Researcher: How does a small helical binder hold a surface where oily patches lie among charged and polar groups? Covering the former can mean stripping water from the latter. Our target is a bacterial ABC-type quaternary amine transporter.

The target sequence is MVQLINVENISKTFGDKVVLNDLSLTIDKKEVVTLIGSSGCGKSTLVRCIAGLESIQKGKITIDNTEVKNVKSVAGKIGMVFQNFNLFPHYTVLDNVSKPLQTIKKMKKSEADELGRELLKKVHLEDQASQYPSTLSGGQKQRVAIARALAMNPEIMIFDEPTSSLDPELAHEVFETIRDLAEEGQTMIIVTHQINAIKNFATRVVFLSHGKIAAQGDVETMFGKSDNEELNKFLKMVDFDDLKE

The starting minibinder is DDDDENVRTIILEAIAKETNVIESYLRDLRELGEEASESVRRGYIEEMIKQVINIIELYAELI

Modelled complex:
């Protein structure tokens, strides 16, 4: 396995709350890592730190031998998909995906549009290329956001609660798209409470508690009967029916 | 004209990213609920203010 991300003893505090407490984590290429834990346990803070969107107070984060200091230091390496889409309403679906190729990667418009259409095909939205975001469902909007993030050909995709604002049917569509990308070998971190949706394609589960990694392992180990009392309580609260079998 | 469009696109993308980060902080505060101390709430608000300042600085580059 080839290491991609190395989080080395990082700490982060907000006011009097230690949100990340001397936390270490490695992620290898092609892994699909799911972060789980109770609300407020540090999941989003961790992914923001990895993405260079939030400073750390101690430690070091490295992505593909590049230290993460800010968003610029990791430009082009990370595709991040947030809970909210924040698509450009005045751009077509295609333009939302292809414009970063023109502005950041300096591609000719014709080449950027061609690649943009290929990316839209990958997320099953090629027929909507000329439409505007206002005509799309929430699930379609999120798949456009995924295609836009893929345009930079990132080393890792980070999904931070990508379906929590969506109805279950639309959430399923988004997770199918994420699953397809994972099966193509895309390295991923996924923060989600919808554990049933990721159990079939996640390669490793990391349970955060009190700013630390309390347990980690493959899906079978983590969602089976565990010695970790905190993990077991968390899983009962999430109502993970597959573990009851 | 193309250079102006590209600069505007870069700024809009940066603003969208900063907006997502603010929304992520808001989600953290909401999940913490009433159990968060005033010190914790202030810490999150201070970080969100930094993101708002970044947005203002990016917008000022259009002028």
């Amino acid at each position: 396995m080839v290491q991609l991300i190395n989080v080395e003893n990082i700490s982060k505090t907000f006011g009097d709350k230690v949100v990340l407490n001397d936390l270490s984590l490695t992620i290898d290429k092609k892994e699909v890592v799911t972060l789980i834990g109770s609300s407020g346990c540090g999941k989003s803070t961790l992914v923001r730190c990895i993405a260079g969107l939030e400073s750390i107070q101690k430690g070091k984060i490295t992505i593909d031998n590049t230290e993460v200091k800010n968003v610029k230091s990791v430009a082009g390496k990370i595709g991040m998909v947030f809970q909210n889409f924040n698509l450009f309403p005045h751009y077509t679906v295609l333009d939302n995906v292809s414009k970063p190729l023109q502005t950041i990667k300096k591609m000719k418009k014709s080449e950027a549009d061609e690649l943009g259409r290929e990316l839209l095909k990958k997320v099953h939205l090629e027929d909507q290329a000329s439409q505007y975001p206002s005509t799309l469902s929430g699930g379609q909007k999120q798949r456009v956001a995924i295609a836009r993030a893929l345009a930079m050909n990132p080393e890792i995709m980070i999904f931070d609660e990508p379906t929590s604002s969506l109805d279950p049917e639309l959430a399923h569509e988004v997770f199918e798209t994420i699953r397809d990308l994972a099966e193509e070998g895309q390295t991923m971190i996924i923060v989600t409470h919808q554990i049933n949706a990721i159990k079939n394609f996640a390669t490793r589960v990391v349970f955060l508690s009190h700013g630390k990694i309390a347990a980690q392992g493959d899906v079978e180990t983590m969602f089976g009967k565990s010695d970790n009392e905190e993990l077991n309580k968390f899983l009962k609260m999430v109502d993970f029916d597959d573990l009851k079998e | 004209d193309d250079d102006d469009e590209n600069v505007r696109t870069i700024i809009l993308e940066a603003i969208a990213k900063e907006t997502n980060v603010i929304e992520s902080y808001l989600r953290d505060l909401r999940e913490l609920g009433e159990e968060a101390s005033e010190s914790v709430r202030r810490g999150y608000i201070e970080e969100m203010i930094k993101q708002v300042i970044n947005i203002i600085e990016l917008y000022a580059e259009l002028i």

Modeller: Any polar group it buries generally needs a partner to replace that water. Every structure and binding effect here is computed, and however believable, none is measured.

Researcher: The first round changes the binder with N20->M, L32->N and E47->M. What happens?

Modeller: The predicted effect is negative, and no reliable pose emerges. N20, in helix 1, lies against target F82 and hydrogen-bonds to target N86, a bond methionine cannot replace. Loop residue L32 touches target K17, and E47, in helix 2, touches target F14. Any of these changes could be responsible.

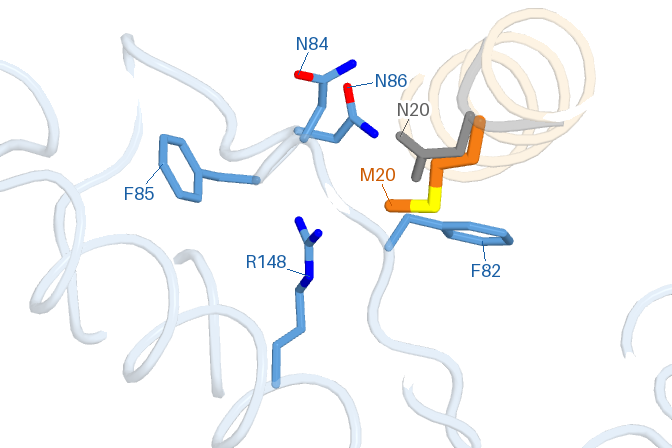
N20->M near target F82, N84 and N86, with the old side chain gray, the new one orange and target residues blue. These views use one predicted model apiece and draw its polar contacts as dashes; the discussion ignores those that don't recur across predictions.

Researcher: What about E31->S, S37->A and S39->A?

Modeller: They are expected to hurt, leaving the binder's placement uncertain. Binder S37, in the loop, and S39, in helix 2, both hydrogen-bond to target D16, and alanine has no hydroxyl to offer. That may outweigh removing helix 1's E31 from beside the like-charged target E161.

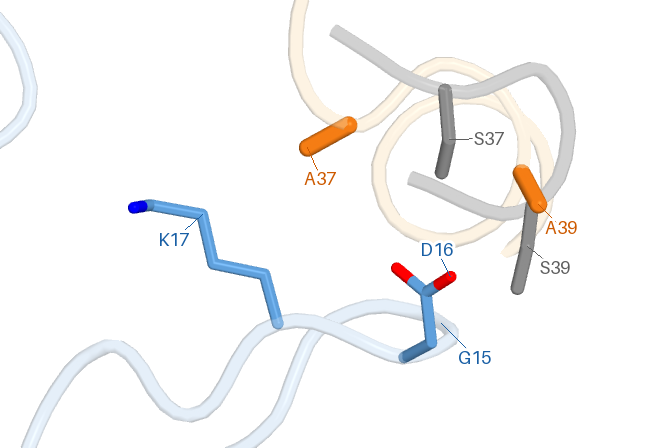
S37->A and S39->A, overlaid on the earlier pose, near target G15, D16 and K17.

Researcher: And E31->L with L32->A and Y44->I?

Modeller: This variant is inferior by the score and has no dependable pose. The incumbent's L32 rests on target K17 and its Y44, in helix 2, on target F14. Smaller side chains may sacrifice that packing.

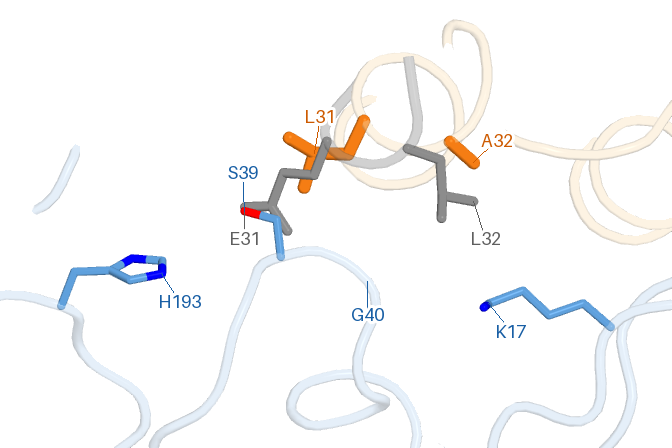
E31->L and L32->A, overlaid on the earlier pose, near target K17, S39 and G40.

Researcher: How do S24->W, V40->Y and G43->L fare?

Modeller: They are predicted to diminish binding, again without a trustworthy placement. Helix 1's S24 hydrogen-bonds to target R48. In helix 2, V40 meets target K17, while G43 grazes target F14 and G15. All the replacements are larger, so crowding is plausible.

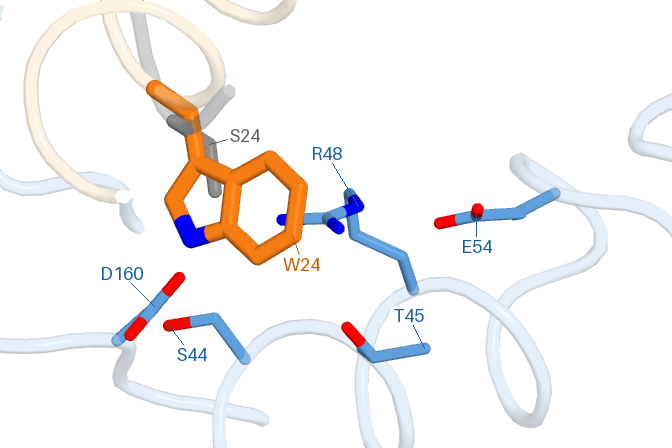
S24->W, overlaid on the earlier pose, near target S44, R48 and E54.

Researcher: Take K17->L and V40->T.

Modeller: The modelled interface improves, making this the incumbent. In helix 1, binder K17 touches target L53 and V71, whereas leucine touches target L53 and F82, a greasy patch that probably suits an uncharged chain. Threonine keeps valine's contact with target K17 and adds a hydrogen bond to target D16. Either change could supply the gain.

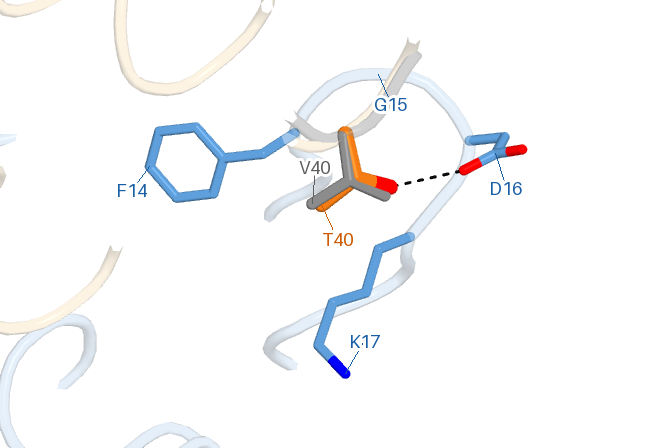
V40->T beside target F14, D16 and K17.

Researcher: On that background, what do A16->V, V21->T and E31->F do?

Modeller: These helix 1 changes are expected to hurt. Position 16 still meets target F88, but T21 only brushes target L53, where valine packs, and F31 largely loses touch with target S39. A hydroxyl may be poorly suited to the nonpolar surroundings of position 21.

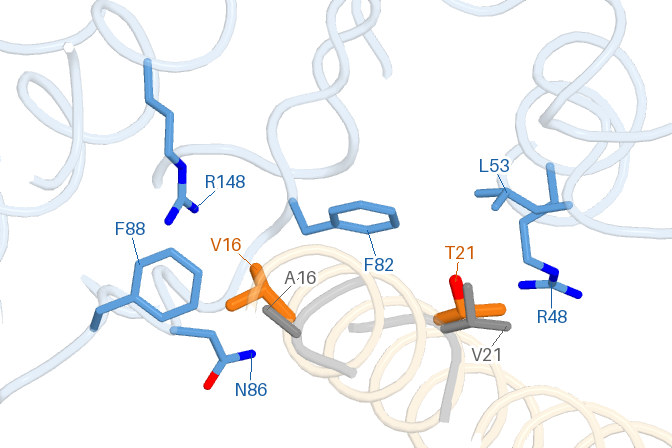
A16->V and V21->T near target L53, F82 and F88.

Researcher: What follows from L17->M, S39->N and T40->Y?

Modeller: The predicted effect is negative. Methionine keeps leucine's partners. Y40 spreads over target F14, K17 and V19, with a backbone hydrogen bond to target D16. However, N39 loses serine's bond to that residue's backbone, and binder L32 leaves target K17. The broader packing apparently fails to compensate.

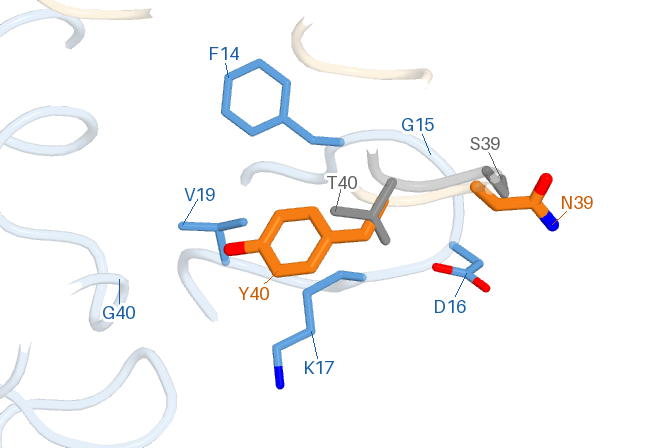
T40->Y and S39->N near target F14, D16, K17 and V19.

Researcher: Consider L32->Y, S39->A and Y44->F.

Modeller: The modelled interface deteriorates. Y32 reaches beyond target K17 to target V19 and G40, and F44 retains target F14. A39 touches target D16 but gives up the hydrogen bond, a possible cost shared with the previous round.

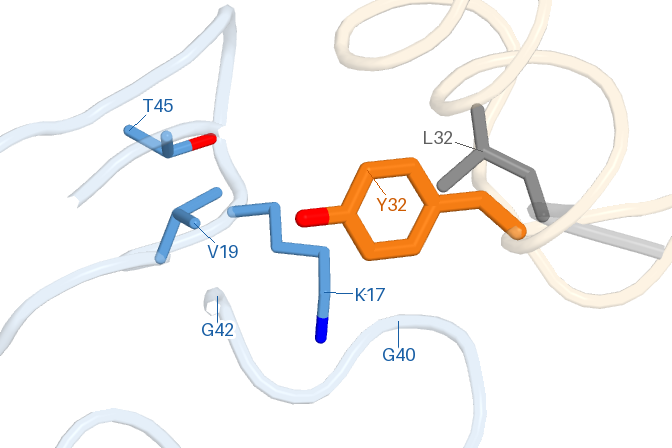
L32->Y near target K17, V19 and G40.

Researcher: What about R27->G, S39->W and T40->Q?

Modeller: They are predicted to diminish binding sharply, and no credible pose remains. R27, in helix 1, forms a salt bridge with target D160 and hydrogen-bonds to target S44 and Q83. Glycine offers none of this and tends to loosen helices. The other changes replace hydroxyls bonded to target D16, so the blame may be shared.

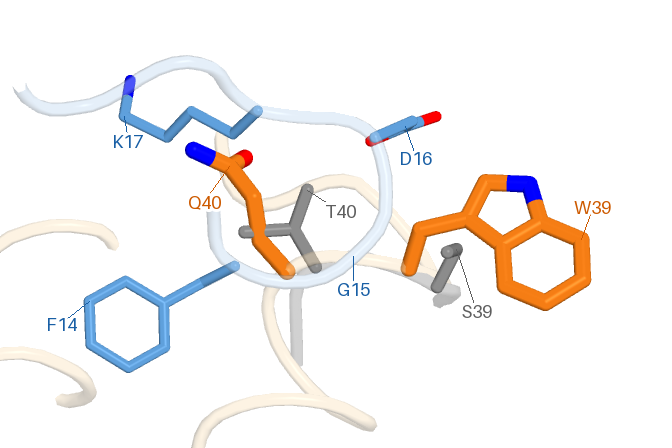
T40->Q and S39->W, overlaid on the earlier pose, near target F14, D16 and K17.

Researcher: And I10->Y, E23->H and Y25->D, all in helix 1?

Modeller: That combination is far inferior by the score, with its placement unresolved. I10 only skims target T103, but E23 hydrogen-bonds to target N84 and N86. Y25 lies across target F14, R48 and E54, bonding to the last. Aspartate would remove the ring and could bring a repelling charge near that glutamate.

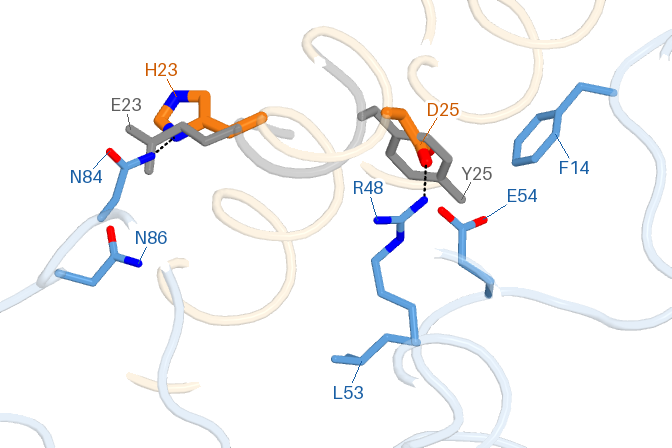
Y25->D and E23->H near target F14, R48, E54, N84 and N86.

Researcher: How about A16->Y, E23->K and E31->K?

Modeller: Expect these to hurt badly, and the model finds no convincing pose. Tyrosine may crowd target F88, where alanine fits. Lysine cannot accept hydrogen bonds as E23 can from target N84 and N86, and position 31, against target S39, also reverses charge.

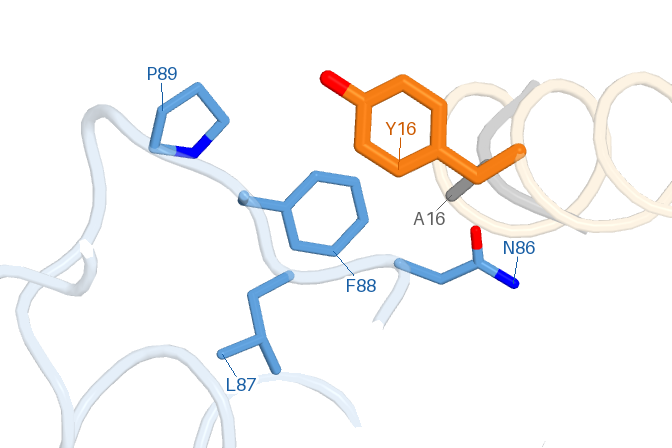
A16->Y near target N86, L87 and F88.

Researcher: What happens with N6->D, T9->V and E13->S?

Modeller: The predicted effect is positive, and all are carried forward. Early in helix 1, position 6 stays against target T103, as does position 9, which trades a hydrogen bond to target Y91 for packing on target K99. S13 makes less contact with target F88 than glutamate does. Removing a charge beside that ring may help, though the contacts don't settle it.

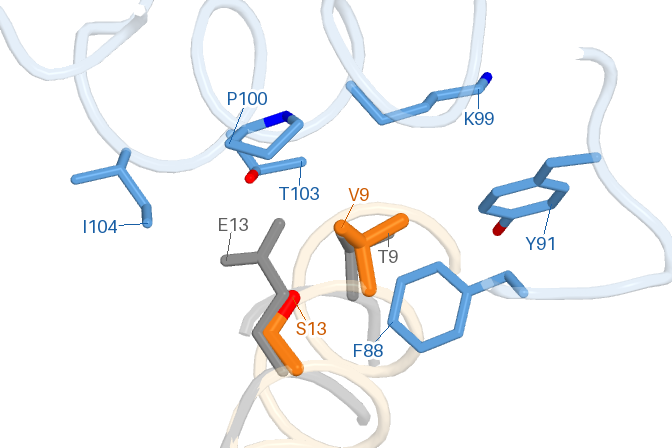
T9->V and E13->S near target F88, Y91, K99 and T103.

Researcher: From there, D6->G, A16->W and L17->H?

Modeller: The modelled interface deteriorates markedly. W16 extends from target F88 to target N86 and L87, but G6 scarcely reaches target T103, and binder V9 leaves it. H17 keeps target L53 and F82 as neighbours while bringing them a more polar group. That mismatch, tryptophan's bulk or glycine's flexibility could be responsible.

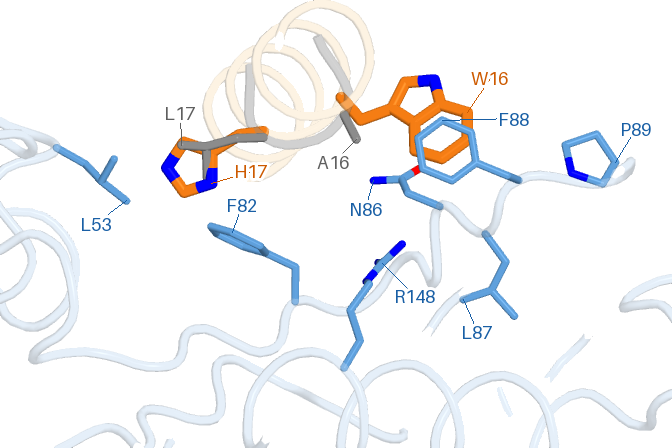
A16->W and L17->H near target L53, F82, N86 and F88.

Researcher: What do S13->L, E18->A and E23->Q do?

Modeller: They are predicted to boost binding greatly, giving a new incumbent. Where serine just grazes target F88, L13 nestles against target F88, P100 and I104. Q23 keeps the hydrogen bond to target N86 but loses the one to target N84. Position 18, also in helix 1, has no lasting target contact either way. Leucine's nonpolar packing is the likeliest explanation, although it is not tested alone.

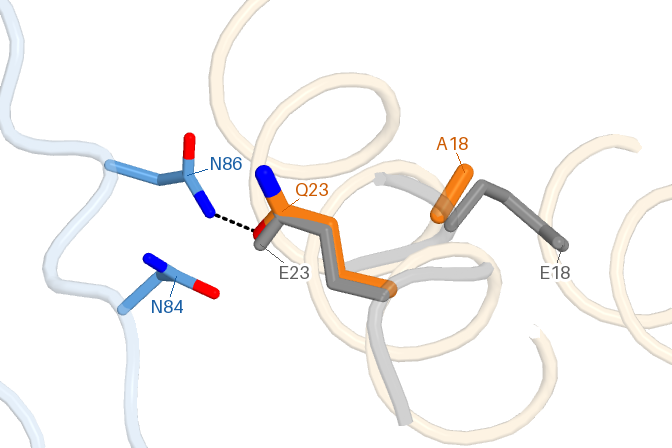
E23->Q and E18->A, with target N84 and N86.

Researcher: And E5->R, L13->Y and G43->S?

Modeller: The predicted effect is about neutral, so the incumbent stays. At the start of helix 1, R5 forfeits glutamate's salt bridge with target K99 and hydrogen bond to target Y91. Y13 keeps target F88 and P100, exchanging target I104 for R148. S43 packs against target F14 and bonds to the backbone of target G15. Gains and losses may cancel.

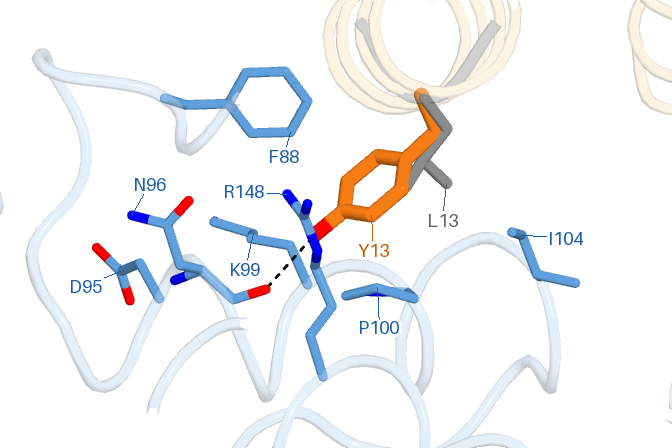
L13->Y near target F88, P100, I104 and R148.

Researcher: Which design comes out best overall?

Modeller: The one carrying N6->D, T9->V, E13->L, K17->L, E18->A, E23->Q and V40->T. It is far superior to the start by the score, with a confidently predicted interface.

Its sequence is DDDDEDVRVIILLAIALATNVIQSYLRDLRELGEEASESTRRGYIEEMIKQVINIIELYAELI

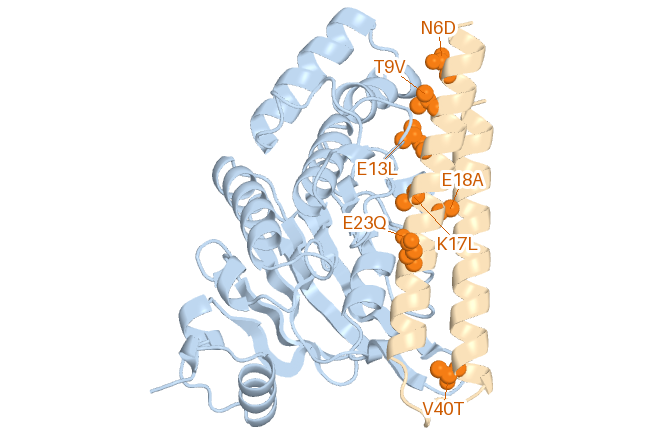
The final complex, with the target pale blue, the binder pale orange and side chains that differ from the start as orange spheres.

Researcher: So what does this target want from a binder?

Modeller: The predictions favor nonpolar side chains along helix 1: V9 against target Y91, K99 and T103, L13 against target F88, P100 and I104, and L17 and V21 at the target's L53 and F82 patch. Tyrosine may also serve at position 13.

They also favor well-matched polar groups. Binder N20 and Q23 bond to target N86, S24 and D28 engage target R48, Y25 bonds to target E54, and R27 pairs with target D160. Small hydroxyl-bearing residues at binder positions 37, 39 and 40 suit the loop around target D16.

Since the changes come in groups, the cautions are tentative. The predictions argue against enlarging binder A16, putting polar groups against target L53 and F82, and trading established hydrogen bonds for bulk alone.